# Designing a minibinder against a cyanobacterial DNA polymerase beta domain

The target is a DNA polymerase beta domain protein region from Cyanophyceae.

Target sequence: MNLEEKRAIVKITTQKLKEYLQDLYQDNLDRVILFGSQARGDAKFYSDIDVAIVLKNDFDFDAEIEKTSQFVADLCLDYDVLINRLFMSTGYYHTHQSALTRNLQQEGILL

Starting binder sequence: MTKEERKAELRKEFAEVDTEYTKAFKREYKRFEANPEVYIEEVVSKYGSIEALLKEFSVQLPNAYRLNKRLKEIIREFAALN

Modelled complex:
């Protein structure tokens, strides 16, 4: 498998993840943002997939991680990828000033 | 143990390790980000990925780093069973 084929796998994987999250969270899902090397276009063959999951309502981080864990695990193993996911609120995404939130806003790709 | 039985074990282990990894990352990153002696903004601006952050700051994010590495090992073992 070459790098172009890997990029296609990443695109399929992120689409499946977004569809799952849309079904799970419905109107509570504000957006899903691809960031990191995949968003910049400098990913290597084995680079992770970094996503930010933005939810409108307050949430328990541990609960949302546990809720999505099995689907993400199966997706990673089925497609030979590693997904890093971070949950944040809409308010946090727009107002919190950190290196991470600036990166999401400057380089992030809306999925 | 059959290949399918081993794959099922790896799916379960991956989900458990992924949960532990993601919680450790959030806990350790939040503690780390509050430390003014670390130039995290420079690293994230330069590389802009969680993988790059783990590599550069593995000492400050020790459980997240270790667990991320285990996830990669599970992925490799699972792929070898195909």
């Amino acid at each position: 498998m070459n790098l172009e084929e890997k990029r296609a796998i990443v695109k399929i994987t992120t689409q499946k993840l977004k569809e799952y999250l849309q079904d799970l969270y419905q109107d509570n899902l504000d957006r899903v943002i691809l960031f990191g090397s995949q968003a910049r276009g400098d990913a290597k063959f084995y680079s992770d997939i970094d996503v930010a999951i933005v939810l409108k309502n307050d949430f328990d981080f541990d609960a949302e991680i546990e809720k999505t864990s099995q689907f993400v695990a199966d997706l990673c193993l089925d497609y030979d990828v590693l997904i890093n996911r971070l949950f944040m609120s809409t308010g946090y995404y727009h107002t919190h000033q950190s290196a991470l939130t600036r990166n999401l806003q400057q380089e992030g790709i809306l999925l | 143990m059959t290949k399918e039985e081993r794959k099922a074990e790896l799916r379960k282990e991956f989900a458990e390790v992924d949960t532990e990894y993601t919680k450790a990352f959030k806990r350790e990153y939040k503690r780390f980000e509050a430390n003014p002696e670390v130039y995290i903004e420079e690293v994230v601006s330069k590389y802009g990925s969680i993988e790059a952050l783990l590599k550069e700051f593995s000492v400050q994010l020790p459980n997240a780093y270790r667990l991320n590495k285990r996830l990669k090992e599970i992925i490799r073992e699972f792929a070898a069973l195909n």

All structures here are computer models, and every effect on binding is a prediction drawn from them rather than a measurement.

## The central loop and helices 1 and 4

What happens when the starting binder takes S49T + N68D, in its central loop and helix 4?

Prediction: The modelled interaction is about as strong as before, so neither substitution is kept. Binder Thr49 rests against target Gly36 and Ser37, which serine only grazed. Asp68, replacing an asparagine with little contact, brings a negative charge close to target Asp48. Better packing and repulsion may offset each other.

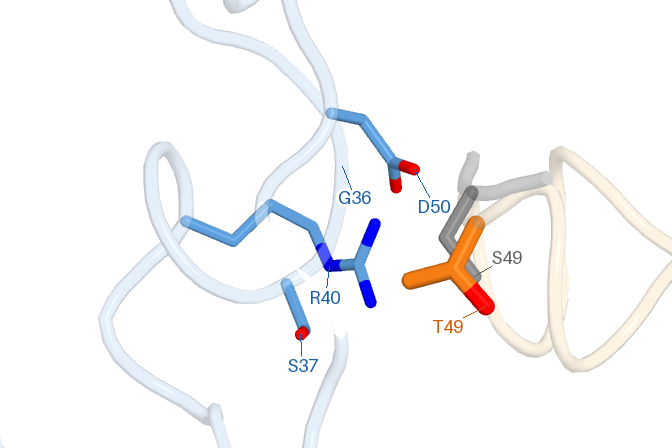
S49T beside target Gly36, Ser37, Arg40 and Asp50, with the old side chain gray, the new one orange and target residues blue. Throughout, dashed lines are the polar contacts of just the one model drawn; the description keeps to bonds found in a majority of the models.

How does F14Y + S45A, in helices 1 and 2, compare with the starting binder?

Prediction: It scores above the start and becomes the current lead. Binder Tyr14 covers the same largely nonpolar patch as phenylalanine, target Ala73, Cys76 and Leu77, and neither residue at 45 makes a lasting contact. Elsewhere, binder Tyr29 reaches target Leu100 and Glu33 bonds to Ser98, while Lys72 loses its salt bridge to Asp48. The local contacts leave the gain unexplained.

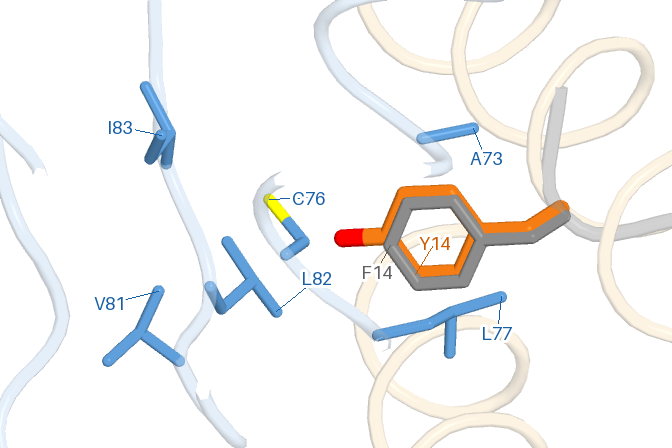
F14Y with target Ala73, Cys76, Leu77 and their neighbours.

What does N68H, in helix 4, do to the current lead?

Prediction: The modelled interaction gets stronger, and His68 is carried forward. Where asparagine hardly reached the target, the histidine ring lies against target Leu82 and hydrogen-bonds to Asp48. Binder Lys72 also regains its salt bridge to Asp48 and bonds to the backbone of target Tyr46. This lone substitution probably helps by filling an underused spot.

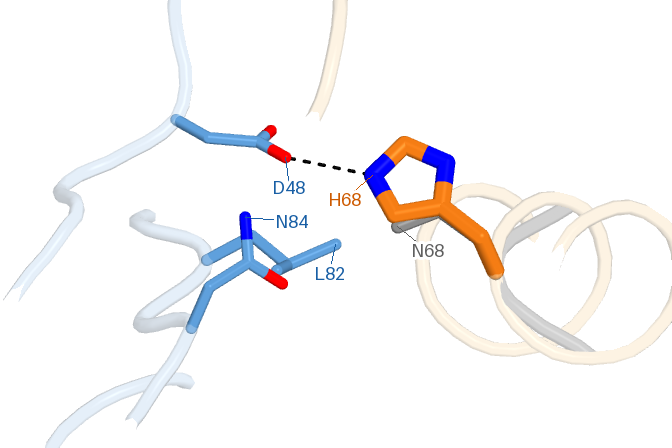
N68H with target Asp48, Leu82 and Asn84.

What is the effect of T19V + K72M, in helices 1 and 4?

Prediction: The candidate scores level with the current lead and is set aside. Binder Val19 keeps contact with target Ile65 and adds Glu66, but lacks the hydroxyl that bonded to Ser69. Met72 retains lysine's packing on target Leu82 without its bonds to Tyr46 and Asp48. Those polar links seem replaceable when the packing stays.

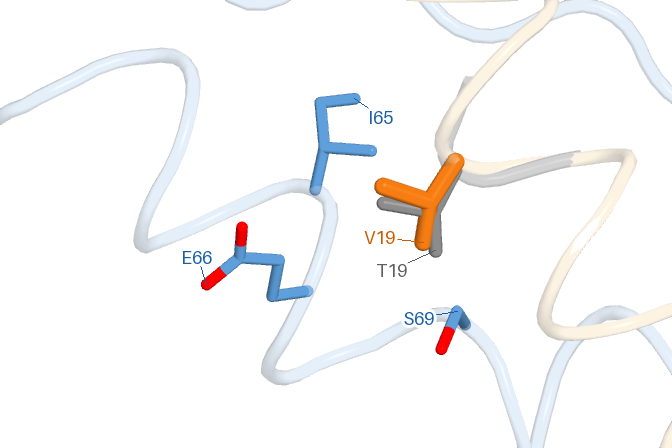
T19V with target Ile65, Glu66 and Ser69.

## Helix 1 and the end of helix 2

Does T22N, midway along helix 1, change predicted binding?

Prediction: Not appreciably, and Thr22 stays. Threonine touches target Ile65, whereas asparagine touches Phe61 too. However, binder Tyr21, Phe25 and Tyr29 lose their packing against target Asn84, Leu86 and Leu100, respectively, which may cancel any local benefit.

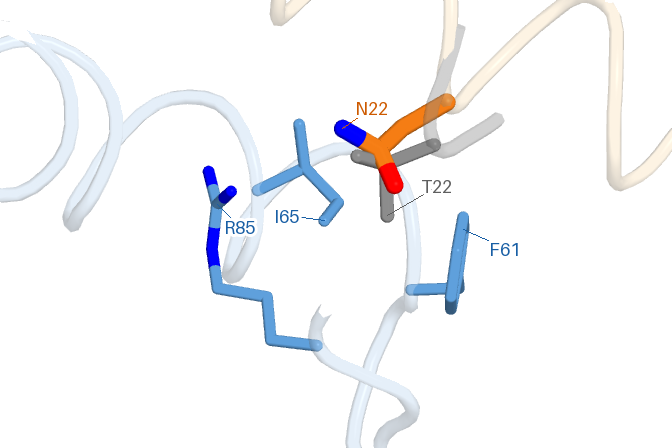
T22N with target Phe61, Ile65 and Arg85.

Further along helix 1, how does K26D + F32L fare?

Prediction: Predicted binding is stronger, and both substitutions join the current lead. Binder Asp26 sits against target Phe61 just as lysine did, and position 32 has no stable contact before or after. A backbone hydrogen bond to target Arg40 moves from binder Gly48 to Lys46. These contacts offer no clear cause, and neither substitution can be credited alone.

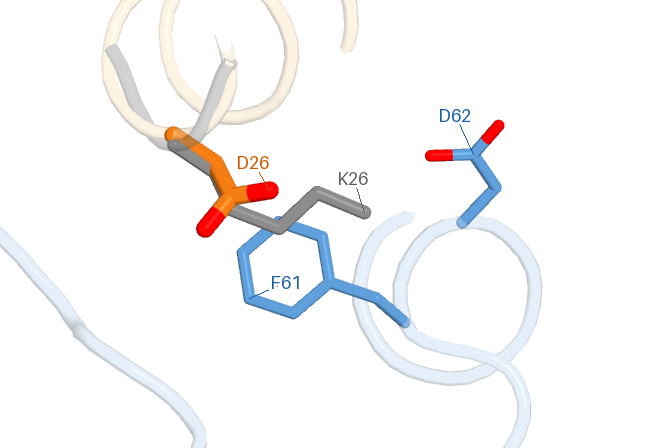
K26D with target Phe61 and Asp62.

What follows from Y21R + Y47N, in helices 1 and 2?

Prediction: There is no clear gain or loss, so the current lead stands. Binder Arg21 preserves tyrosine's hydrogen bond to target Asn84, trading the ring's packing for a bond to the Ile83 backbone. Asn47 bonds to target Arg40, which tyrosine only brushed. Meanwhile binder Lys46, Gly48 and Glu51 lose hydrogen bonds, so the polar contacts appear mostly reshuffled.

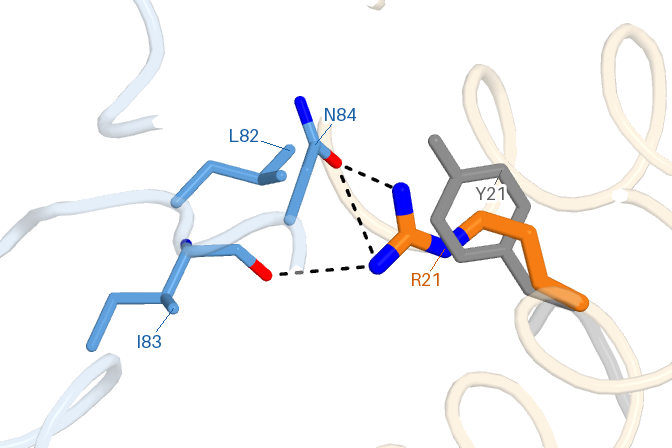
Y21R with target Leu82, Ile83 and Asn84.

## The helices facing target Asp48 and Leu82

Where does E51L + F78Y, in helices 3 and 4, leave the design?

Prediction: It ends up roughly even with the current lead, and the pair is dropped. Binder Glu51 packs against target Asp48 and bonds to its backbone, at the price of bringing two negative charges together. Leucine gives up both the bond and the repulsion, making only glancing contact. Tyr78 meets target Leu77 as phenylalanine did.

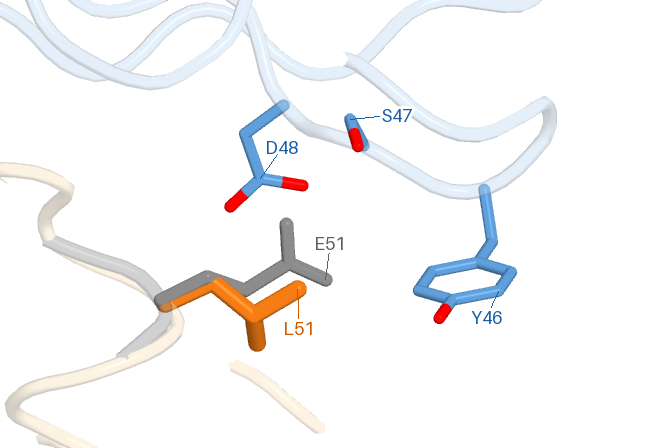
E51L with target Tyr46, Ser47 and Asp48.

What does H68V do in helix 4?

Prediction: The predicted effect is neutral, and His68 remains. Valine still packs against target Leu82 but cannot hydrogen-bond to Asp48, and binder Lys72 loses its bonds to target Tyr46 and Asp48. Since valine matches histidine, their shared contact with Leu82 may matter more than the polar network.

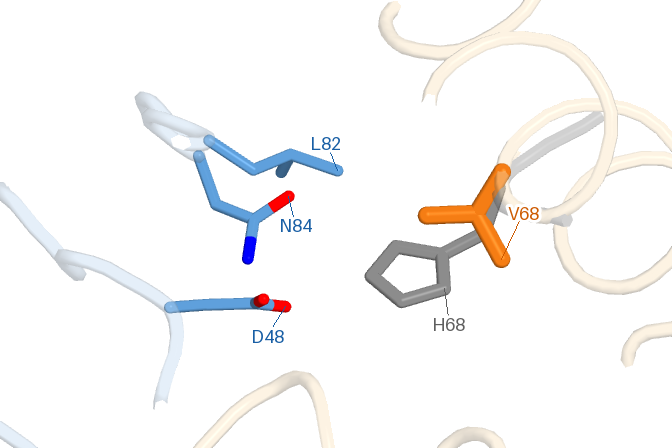
H68V with target Asp48, Leu82 and Asn84.

How does E51Q + L71K, in helices 3 and 4, compare?

Prediction: Modelled binding is much the same, and neither substitution is adopted. Binder Gln51 keeps glutamate's contacts with target Asp48 without the like charge. Lys71 packs against target Leu82 as leucine did, presumably through its hydrocarbon stem. Binder Lys72 again loses its polar bonds, and easing the repulsion brings no net benefit in this pairing.

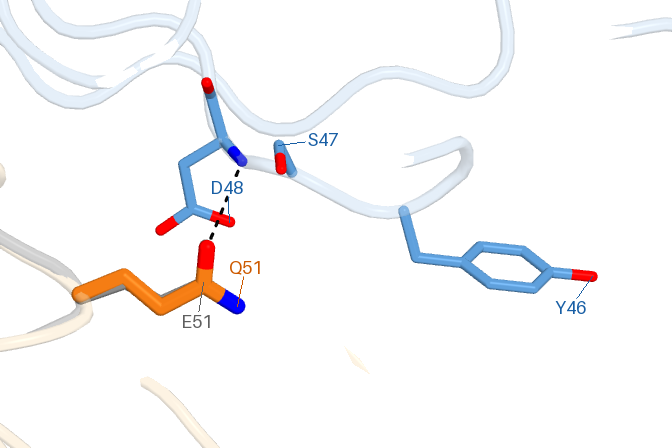
E51Q with target Tyr46, Ser47 and Asp48.

## Helices 2 and 3

What comes of V44W, in helix 2?

Prediction: The candidate scores alongside the current lead, which keeps Val44. Valine touches target Ala99 and Asn103, while the larger tryptophan reaches Phe35, Ala99 and Leu100 and makes a backbone bond to Arg40. Binder Tyr29 loses Leu100, however, and Glu33 loses its bond to target Ser98. The extra bulk seems to replace contacts as much as add them.

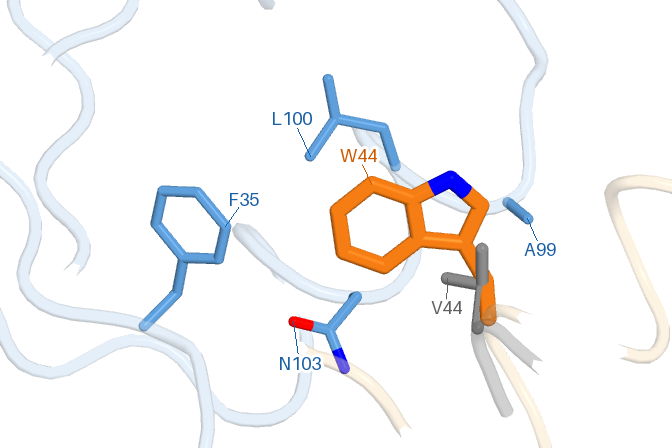
V44W with target Phe35, Ala99, Leu100 and Asn103.

Does A45D + E51Y, in helices 2 and 3, shift the result?

Prediction: Predicted binding holds steady, and the pair is not retained. In the current lead, Ala45 bonds to target Arg40 through its backbone, and aspartate does the same without forming a salt bridge. Binder Tyr51 scarcely reaches target Asp48, again suggesting that glutamate's contacts there contribute little overall.

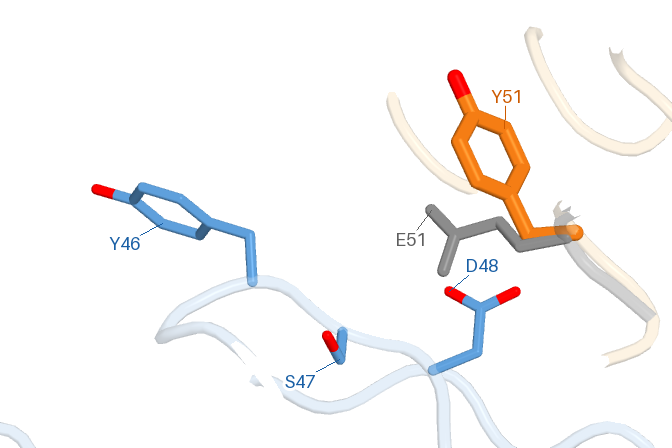
E51Y with target Tyr46, Ser47 and Asp48.

## Helix 1 and the helices beside it

What is the outcome of E33P + A79I, in helices 1 and 4?

Prediction: The modelled interaction gets weaker, so the current lead is unchanged. Binder Pro33 loses glutamate's hydrogen bond to target Ser98, while Ile79 packs against Asp80, which alanine only skimmed. Binder Lys23, Val44 and Lys46 each lose a contact too. Proline lacks a backbone NH and may disturb helix 1, though isoleucine could share the blame.

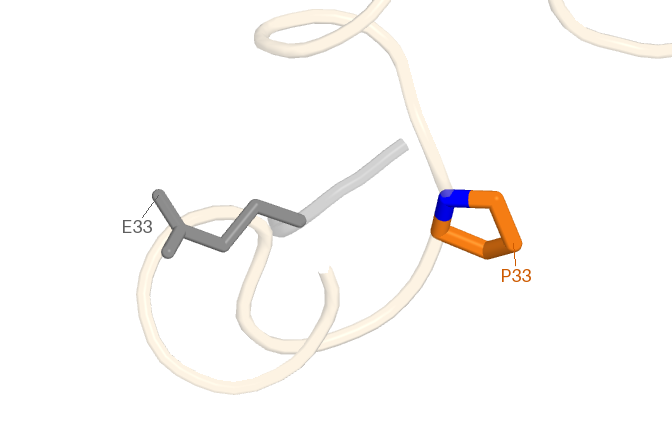
E33P, with the previous binder overlaid on the new pose and no target residue near enough to draw.

How does Y21E + E33K, both in helix 1, affect the design?

Prediction: It scores below the current lead and is discarded. Binder Glu21 loses tyrosine's packing and hydrogen bond at target Asn84, and Lys33 bonds to target Tyr92 instead of Ser98. Binder Tyr29 also leaves target Leu100. The tolerated Arg21 kept a bond to Asn84, so losing it is a plausible cause, although the two substitutions cannot be separated.

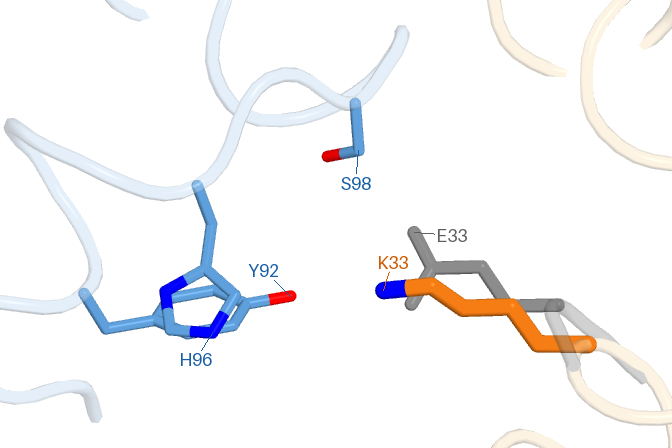
E33K with target Tyr92, His96 and Ser98.

What happens with A45Q + K46E, in helix 2?

Prediction: The predicted effect is negligible, and both original residues stay. Binder Gln45 loses alanine's backbone bond to target Arg40, while Glu46 keeps the one lysine made. Reversing the charge near this arginine creates no salt bridge, consistent with a contact that relies on the binder's main chain.

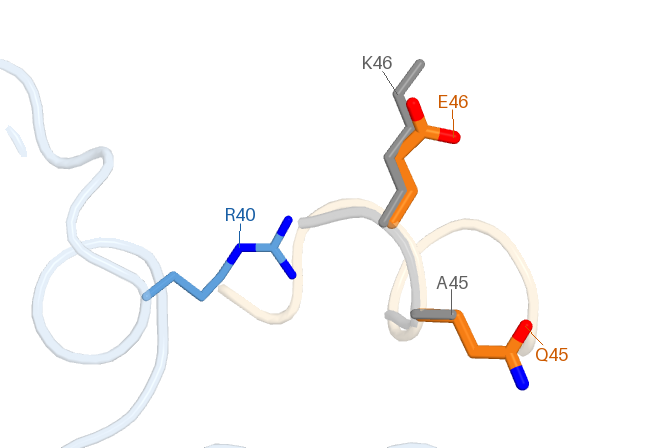
A45Q + K46E with target Arg40.

What does K12H + Y29F, in helix 1, change?

Prediction: Modelled binding barely moves, and the pair is left behind. Binder Lys12 only grazed target Gln70, and histidine makes no lasting contact. Phe29 meets target Leu100 as tyrosine did, suggesting that the ring suffices. Binder Glu33 again loses its bond to target Ser98 without an overall penalty, so that bond alone is unlikely to explain the losses when position 33 was substituted.

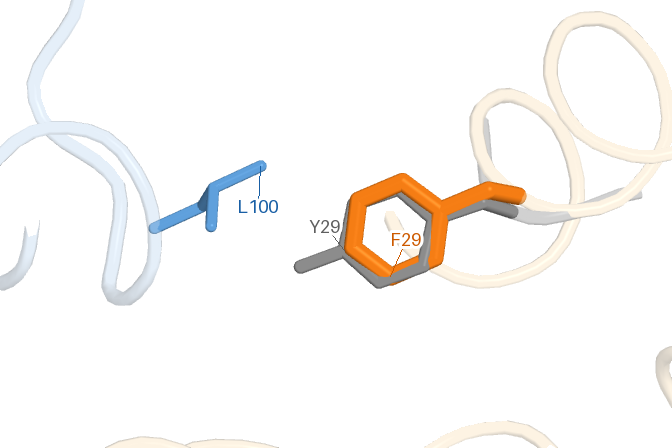
Y29F with target Leu100.

## Helix 3 and the start of helix 1

How does E51L, in helix 3, perform on its own?

Prediction: It ties with the current lead, and Glu51 remains. Leucine again sheds both the backbone bond and the like-charge contact with target Asp48. With no accompanying substitution, this is the clearest sign that glutamate's attraction and repulsion either balance or matter little.

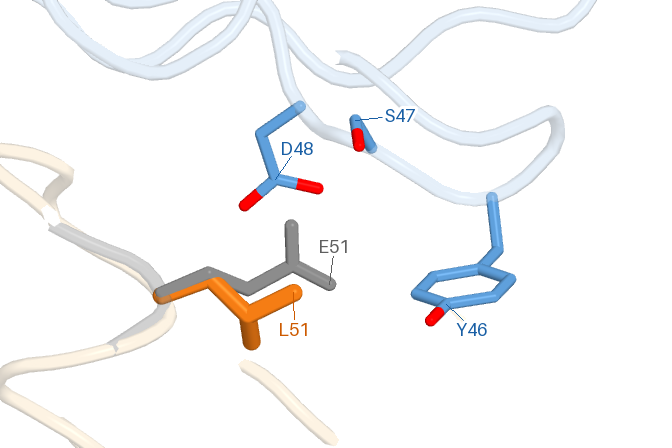
E51L with target Tyr46, Ser47 and Asp48.

What is the result of R11Q + Y14F, in helix 1?

Prediction: Predicted binding is essentially unchanged, and the pair is not kept. Binder Gln11 retains arginine's packing on target Leu77 but loses the salt bridges to Asp74 and Asp78 and the backbone bond to Gln70. A new salt bridge from binder Arg27 to target Asp62 may compensate. Phe14 covers the same patch as tyrosine, so the hydroxyl has no demonstrated advantage.

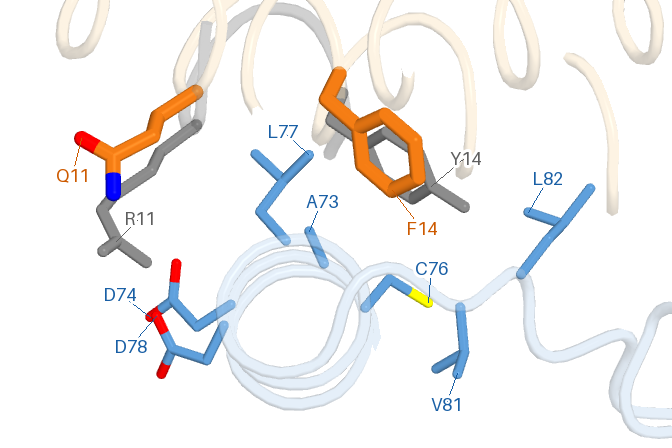
R11Q + Y14F with target Ala73, Asp74, Cys76, Leu77 and Asp78.

## The whole interface

The best design carries F14Y + K26D + F32L + S45A + N68H. Its predicted binding is far stronger than that of the starting binder, and its interface is modelled with confidence.

Final binder sequence: MTKEERKAELRKEYAEVDTEYTKAFDREYKRLEANPEVYIEEVVAKYGSIEALLKEFSVQLPNAYRLHKRLKEIIREFAALN

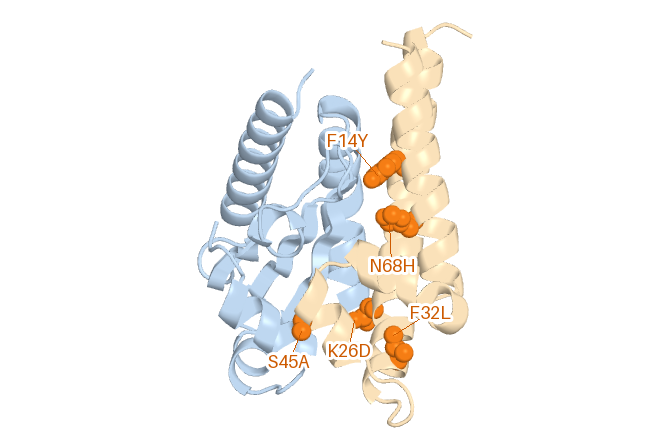
The final complex, with the target pale blue, the binder pale orange and side chains that differ from the start as orange spheres.

The predictions favor broad packing against the target's nonpolar surface. An aromatic ring at binder position 14 covers target Ala73, Cys76 and Leu77, supported by another at 78. Binder positions 68, 71, 72 and 75 surround target Leu82. Position 68 gives the only isolated predicted gain and wants a side chain that reaches this leucine, such as histidine or valine.

Binder Ile50 meets target Phe35, Asn84 and Leu86, Phe25 also meets Leu86, and Asp18 pairs with Arg85, although none of these binder residues was varied. Binder Tyr29 and Val44 cover target Leu100 and Ala99. At position 21, the models favor a long or aromatic hydrogen-bond donor for target Asn84. Asp26, Leu32 and Ala45 belong to favorable pairs, but their individual roles are unresolved.

The polar contacts at binder positions 11, 19, 51 and 72 appear more negotiable, and added bulk at 44 brings no predicted benefit. The combinations to avoid are E33P + A79I and Y21E + E33K, so the cautious choice is to keep Glu33, a small residue at 79 and the bond from position 21 to target Asn84.